Mutating a minibinder against a FeoA family protein

The starting design is a 78-residue minibinder that lays its first strand alongside a strand of its target, a FeoA family protein from Methanolacinia.

Target sequence: MFLTELSQSERGRITMIPGWGRARQDLALRGLSEGCTVKMISAGCGPVVVEVKGITLAIGRRMAGRIRVLRIDS

Starting design: HHKKIVTYIYEYGDVFVILDVIREGKRINLIATVISRKGRKVRSATLSSKASEKAIKETIIKLLKELGLDVDKSFFNQ

Computed backbone of the complex, before any changes:
């Protein structure tokens, strides 16, 4: 499933981030990398807001719609 | 004391835009990083803003224009 498909408060494990070249490294430094667990905070009309490792990330919906996740039932 | 509030991450045309929003006392520091899709060029700049939504949004637009992006208020609709 895609990151945009998580409901509020659901958690997911990131399984694939598109090949964004050098930007992947900067995103990983901010906690957004394959294998990380994210928690959905808000998926309104604007950016998708998640929490990862205590950091709040607001990801543009177009980007978030290309990130694959596996939902974690906790 | 400063406290990181949020990081915004957008794809904009052929670049990626990362905005770090950091509270430093009564002010907000905004750090923008623009990364080309090909990874050949990384540009960054910082501006300070008052802690109001209007001031922050106006400062973000100014900051991105300084980095060479042709943006307006519709940027926040992504």
């Amino acid at each position: 499933m895609f990151l945009t498909e998580l409901s509020q408060s659901e958690r997911g494990r990131i399984t694939m981030i598109p090949g964004w070249g050098r930007a992947r490294q900067d995103l990983a430094l901010r906690g957004l990398s394959e294998g990380c667990t994210v928690k959905m905070i808000s998926a309104g009309c604007g950016p998708v807001v998640v929490e990862v490792k205590g950091i709040t990330l607001a990801i543009g919906r177009r980007m978030a719609g290309r990130i694959r996740v596996l939902r974690i039932d906790s | 004391h400063h406290k990181k509030i949020v990081t915004y991450i957008y794809e904009y045309g052929d670049v990626f835009v990362i905005l770090d929003v950091i509270r430093e006392g009564k002010r907000i520091n905004l750090i923008a990083t623009v990364i080309s899709r090909k990874g050949r060029k990384v540009r960054s700049a910082t501006l300070s803003s008052k802690a109001s939504e209007k001031a922050i949004k106006e400062t973000i637009i100014k900051l991105l224009k300084e980095l060479g992006l042709d943006v307006d208020k519709s940027f926040f609709n992504q």

Binder T7 and I9 make backbone hydrogen bonds with target T56, A58 and G60. Binder F16 rests against target W20, A23 and M63, while binder E11 and D20 form salt bridges with target R66 and R30, respectively. All structures and outcomes here are computed predictions, and no binding was measured. Below, residues belong to the binder unless marked as the target's.

1. I31, in strand 3, has no steady contact with the target. How would I31E change predicted engagement? Result: It strengthens engagement, and I31E is kept. E31 makes no steady contact either, but F16 now also lies against target G19, so the benefit is probably indirect.

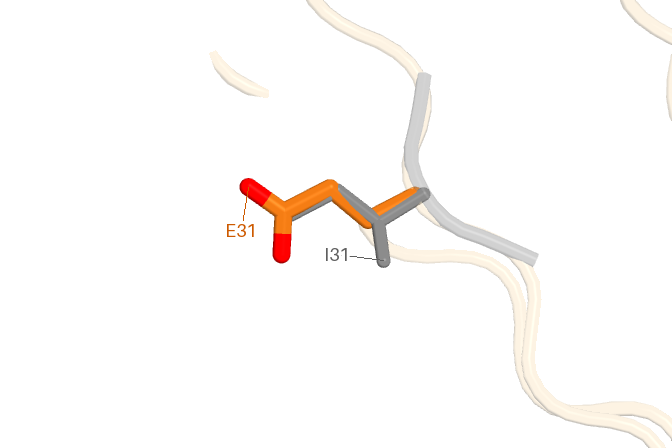
I31E, with no target residue near enough to draw; close-ups show old side chains in gray, new ones in orange and target residues in blue. Each close-up shows one of several predicted models, with close polar atoms joined by dashes; the text counts only contacts that most of the models share.

2. S36, in strand 3, only grazes target W20. Is the S36I version predicted to bind better than the best design so far? Result: No, it is far poorer, and is dropped. The complex can no longer be modelled with confidence, and the serine's faint contact does not explain why.

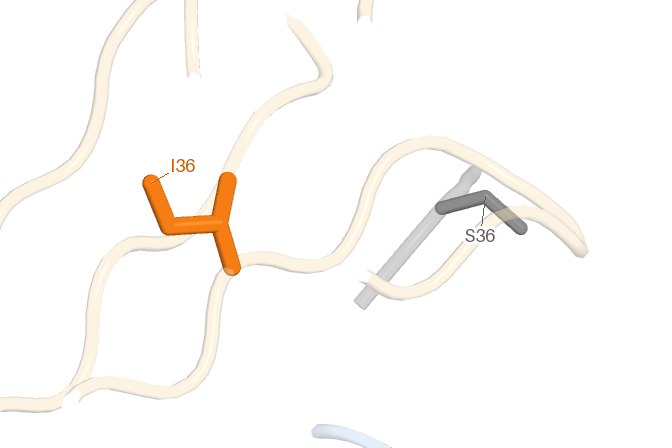
S36I laid onto the earlier design's pose, with no target residue near enough to draw.

3. N29, in strand 3, lacks any lasting target contact. Would swapping in N29F be a predicted upgrade? Result: Yes, a large one, and it is kept. F29 also stays off the target, yet Y10, F16 and R40 gain contacts with target P47, P18 and R22, respectively, while V6 and V42 lose theirs with target T56 and R22. Phenylalanine suits strands and may settle the sheet into a better fit.

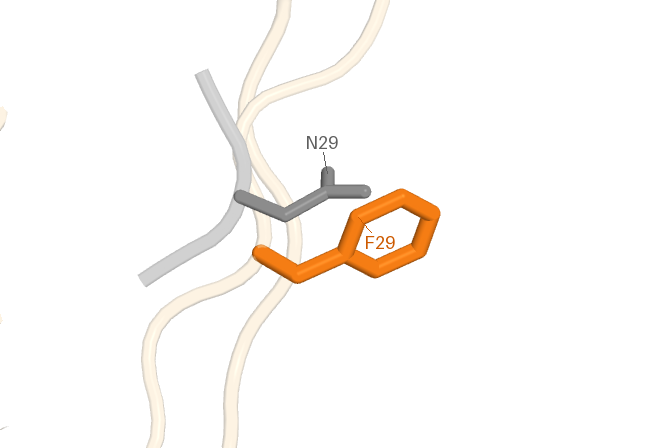
N29F, with no target residue close enough to show.

4. In strand 1, T7 lies against target R30 and L57 and bonds to the backbone of target A58, while Y12 has no steady contact. Is T7I with Y12I a predicted improvement? Result: Yes, and both are kept. I7 retains those contacts and adds target I55 and a backbone bond to target T56. I12 brushes target R62, and R40 no longer sits near the like-charged target R30. Isoleucine plausibly suits the nonpolar patch at target I55 and L57, but neither mutation is tested alone.

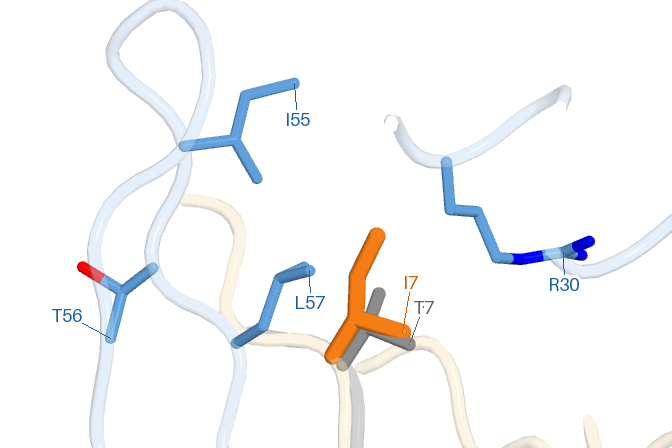
T7I, with target R30, I55, T56 and L57.

5. K57, in helix 1, makes no steady target contact. What would K57I do to predicted engagement? Result: It leaves engagement about unchanged, and is not kept. I57 likewise stays off the interface, which probably explains the tolerance.

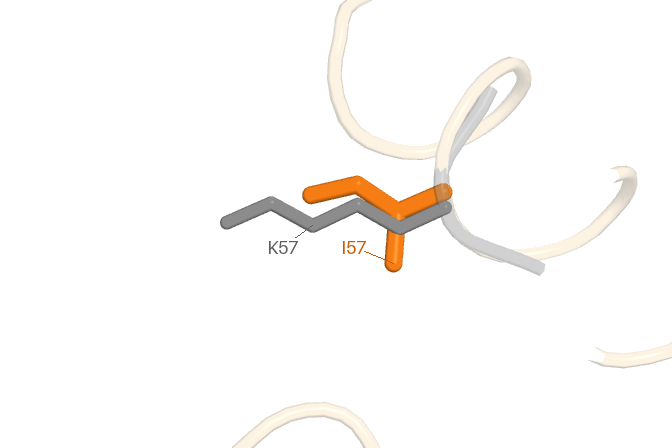
K57I, with no target residue near enough to draw.

6. I35, in strand 3, sits against target R22, A23 and D26. Is the I35V version expected to be the better binder? Result: No, they are on par, and I35 stays. Valine, one carbon shorter, loses target D26 but holds the other two contacts, which appears to suffice.

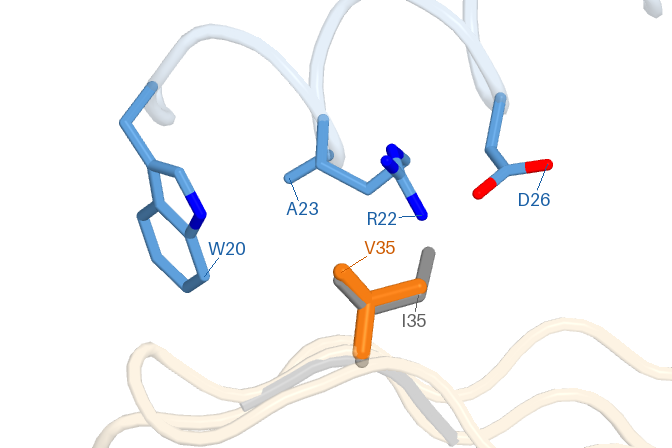
I35V, with target W20, R22, A23 and D26.

7. D14, in a loop, brushes target W20. Would D14S be an upgrade for predicted binding? Result: No, more of a wash, so D14 stays. Serine touches target W20 just as lightly, suggesting that the negative charge contributes little.

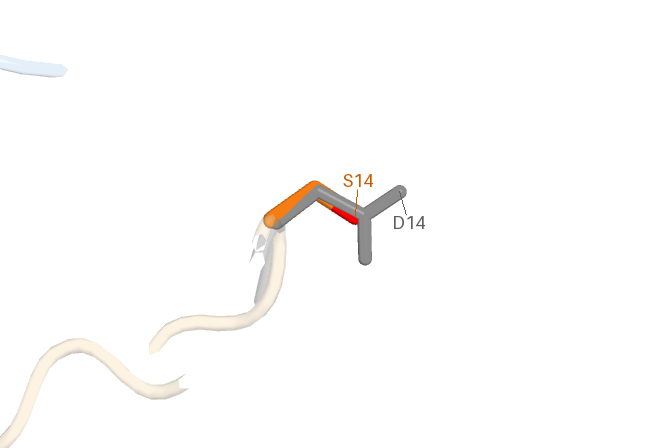
D14S, with no target residue close enough to show.

8. Loop residue R37 rests on target W20, and N77, in helix 2, skims target C45, G46 and P47. Is R37N with N77G predicted to improve on the best design so far? Result: No, it is a step backward, and both are dropped. N37 only grazes target W20, and G77 has no steady contact. Arginine can lie along a tryptophan ring, so shortening it may cost packing, though the glycine could also be responsible.

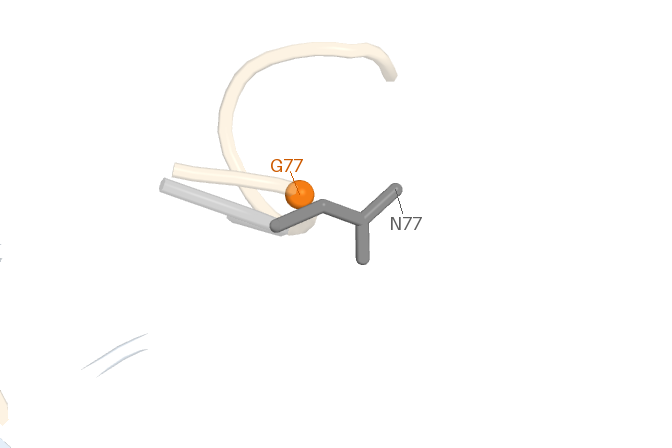
N77G, with no target residue near enough to draw.

9. D20, in strand 2, forms a salt bridge with target R30. R40, in strand 4, leans on target R22 and D26 and forms a salt bridge with the latter. How would D20N with R40K change predicted engagement? Result: It weakens engagement greatly, and neither is kept. No reliable bound arrangement emerges. Both salt bridges may suffer, since asparagine is uncharged and lysine offers fewer hydrogen bonds than arginine, but the effects cannot be separated.

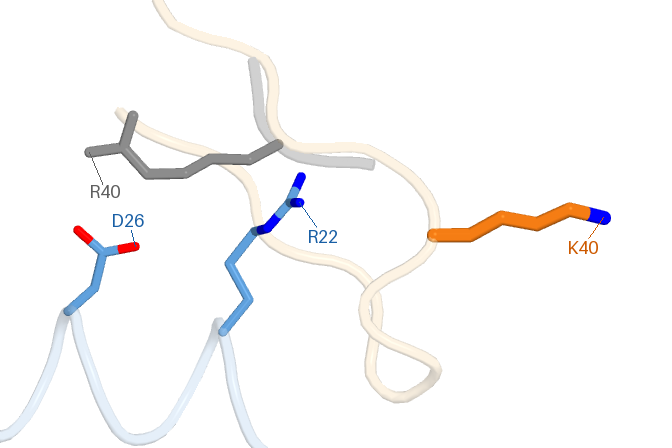
R40K laid onto the earlier design's pose, with target R22 and D26.

10. V6, in strand 1, touches target T56, and R40 holds target R22 and D26. Does V6L with R40N make a better binder in the model? Result: No, a far poorer one, and both are dropped. L6 still touches target T56, but N40 has no steady contact. I18 gains target L27, F16 loses target P18 and G19, and K4 and R37 approach the like-charged target R30 and R66, respectively. The lost salt bridge is a plausible cause, though V6L may contribute.

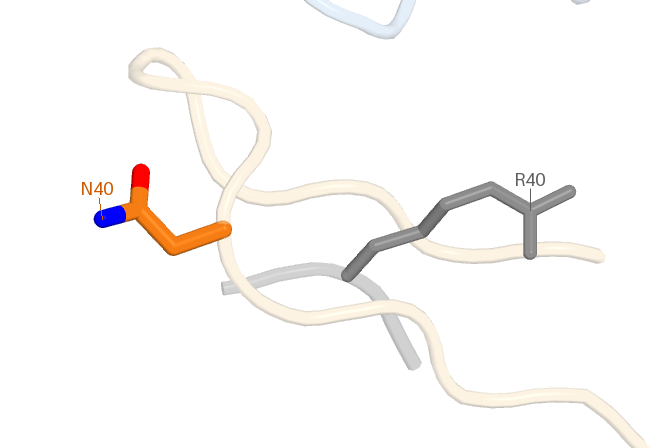
R40N, with the old binder laid onto the new pose and no target residue near enough to draw.

11. Y8, in strand 1, lies against target A58. Suppose Y8E is swapped in: is that a predicted upgrade? Result: No, a downgrade, so Y8 stays. E8 still reaches target A58, but I7 loses target I55. A charged side chain may suit this nonpolar contact, and the strand itself, less well than an aromatic ring.

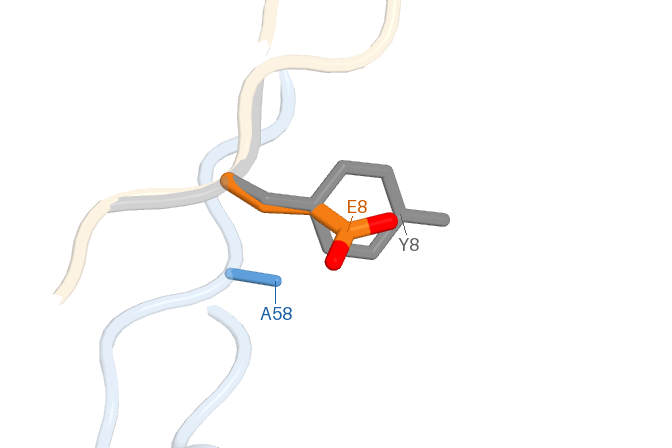
Y8E, with target A58.

12. S36 lightly touches target W20. Is the S36K variant a predicted improvement? Result: No, it is roughly equal, and is not kept. K36 touches target W20 just as lightly. Since a long side chain fits here, size alone seems unlikely to explain the earlier S36I outcome.

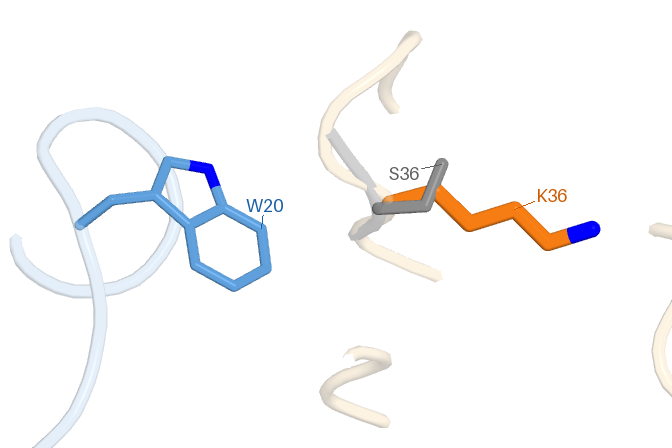
S36K, with target W20.

13. F16, in strand 2, nestles among target P18, G19, W20, A23 and M63. How would F16H affect predicted engagement? Result: It weakens engagement, so F16 stays. H16 keeps only target A23. Although I5 and I18 gain target I55 and L27, respectively, R40 moves near the like-charged target R30. The smaller, more polar ring probably fills this hydrophobic site poorly.

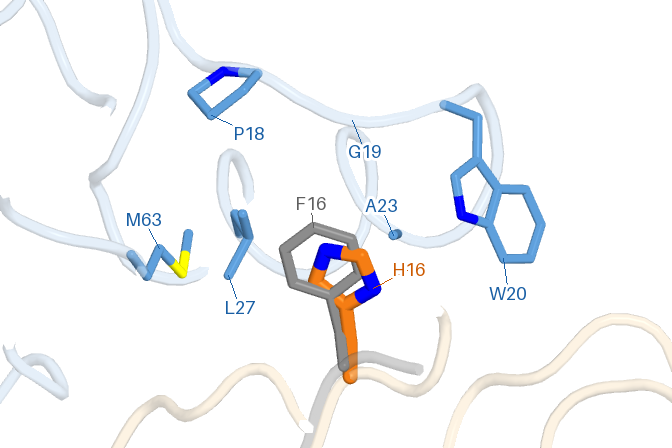
F16H, with target P18, G19, W20, A23, L27 and M63.

14. E11, in strand 1, rests on target M63 and forms a salt bridge with target R66. Is the E11N version predicted to bind better? Result: No, it is poorer, and E11 stays. N11 still touches target M63 but offers target R66 only a hydrogen bond, and Y10 loses target P47. A neutral amide seems a weaker partner for this arginine than a carboxylate.

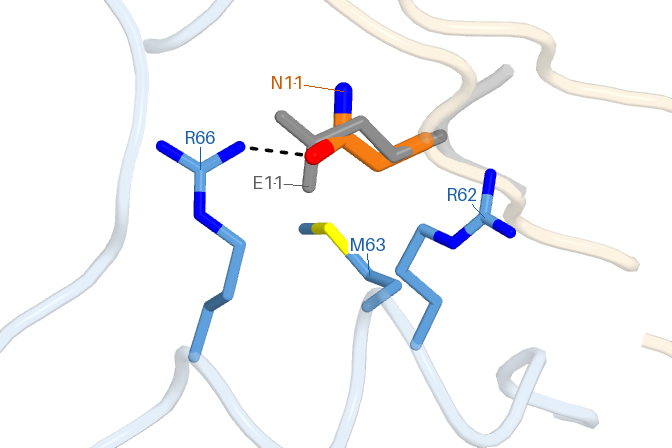
E11N, with target R62, M63 and R66.

15. R37 lies against target W20. Would R37M be an upgrade in the prediction? Result: No, a large downgrade, so R37 stays. M37 has no steady contact, and Y10, F16 and R40 lose target P47, P18 and R22, respectively. I18 gains target L27, while K4 nears the like-charged target R30. Together with R37N, this suggests that arginine's flat, charged tip helps seat the loop on the tryptophan.

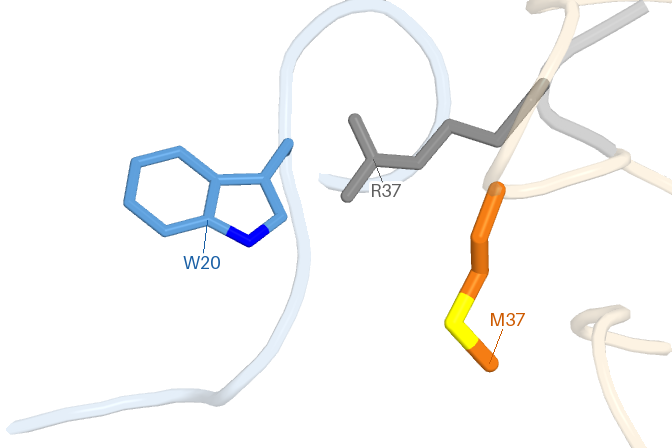
R37M, with target W20.

16. S36 makes only glancing contact with target W20. Is S36W expected to improve on the best design so far? Result: No, it is roughly equal, and S36 stays. W36 also just grazes target W20, while I5 gains target I55 and F16 loses target P18. Bulk appears tolerated. Isoleucine's branching near the backbone may have been the trouble in S36I, though that was tried on an earlier design.

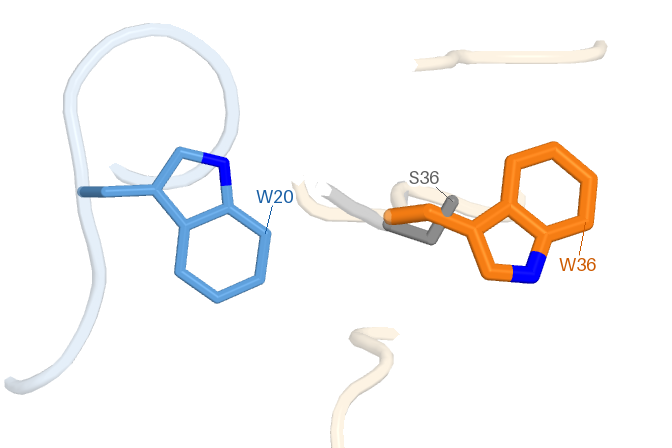
S36W, with target W20.

17. Y8 touches target A58, and R40 contacts target R22 and pairs with target D26. How would Y8F with R40K change predicted engagement? Result: It weakens engagement greatly, and both are dropped. F8 keeps target A58, but K40 has no steady contact, and Y10 and F16 lose target P47 and P18, respectively. Every variant replacing R40 fares far worse, which points to the arginine, although each carries a second mutation.

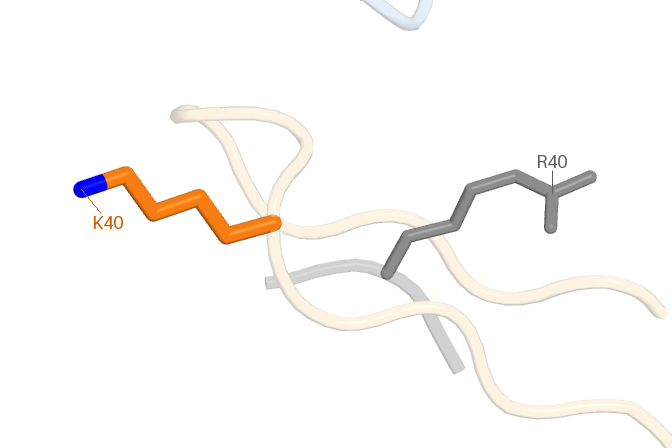
R40K, with the old binder laid onto the new pose and no target residue close enough to show.

The best design overall comes from variant 4 and carries T7I, Y12I, N29F and I31E. It is predicted to bind far better than the start, with a confidently modelled interface.

Final design: HHKKIVIYIYEIGDVFVILDVIREGKRIFLEATVISRKGRKVRSATLSSKASEKAIKETIIKLLKELGLDVDKSFFNQ

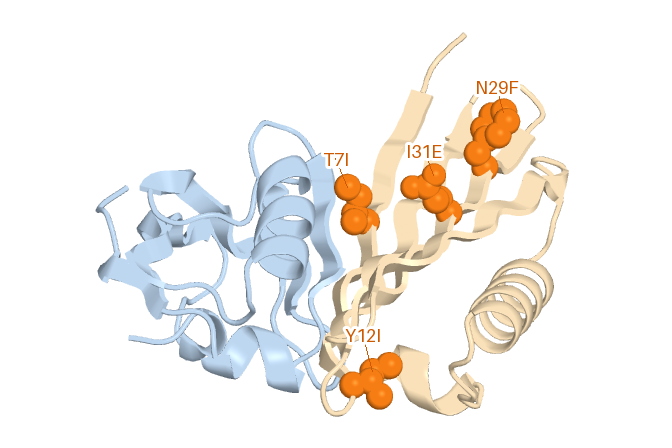
The final complex, with the target in pale blue, the binder in pale orange and side chains that differ from the start as orange spheres.

For this target, the predictions favor a binder strand that pairs with the backbone of target T56, A58 and G60. Nonpolar side chains appear to suit this strand: I7 against target I55 and L57, an aromatic ring at position 8 over target A58, and I9 against target L27, L32 and M63. Position 16 favors phenylalanine for the hydrophobic site around target W20 and M63, and position 35 accepts isoleucine or valine.

Around this core, the predictions favor glutamate at 11 for target R66, arginine at 37 for target W20, and probably arginine at 40 for target D26. D20 pairs with target R30, though its value is not isolated. Away from the interface, F29 and E31 appear to help indirectly. The predictions argue against glutamate at 8, asparagine at 11, histidine at 16, isoleucine at 36 and methionine at 37, and for caution in replacing R40, even with lysine.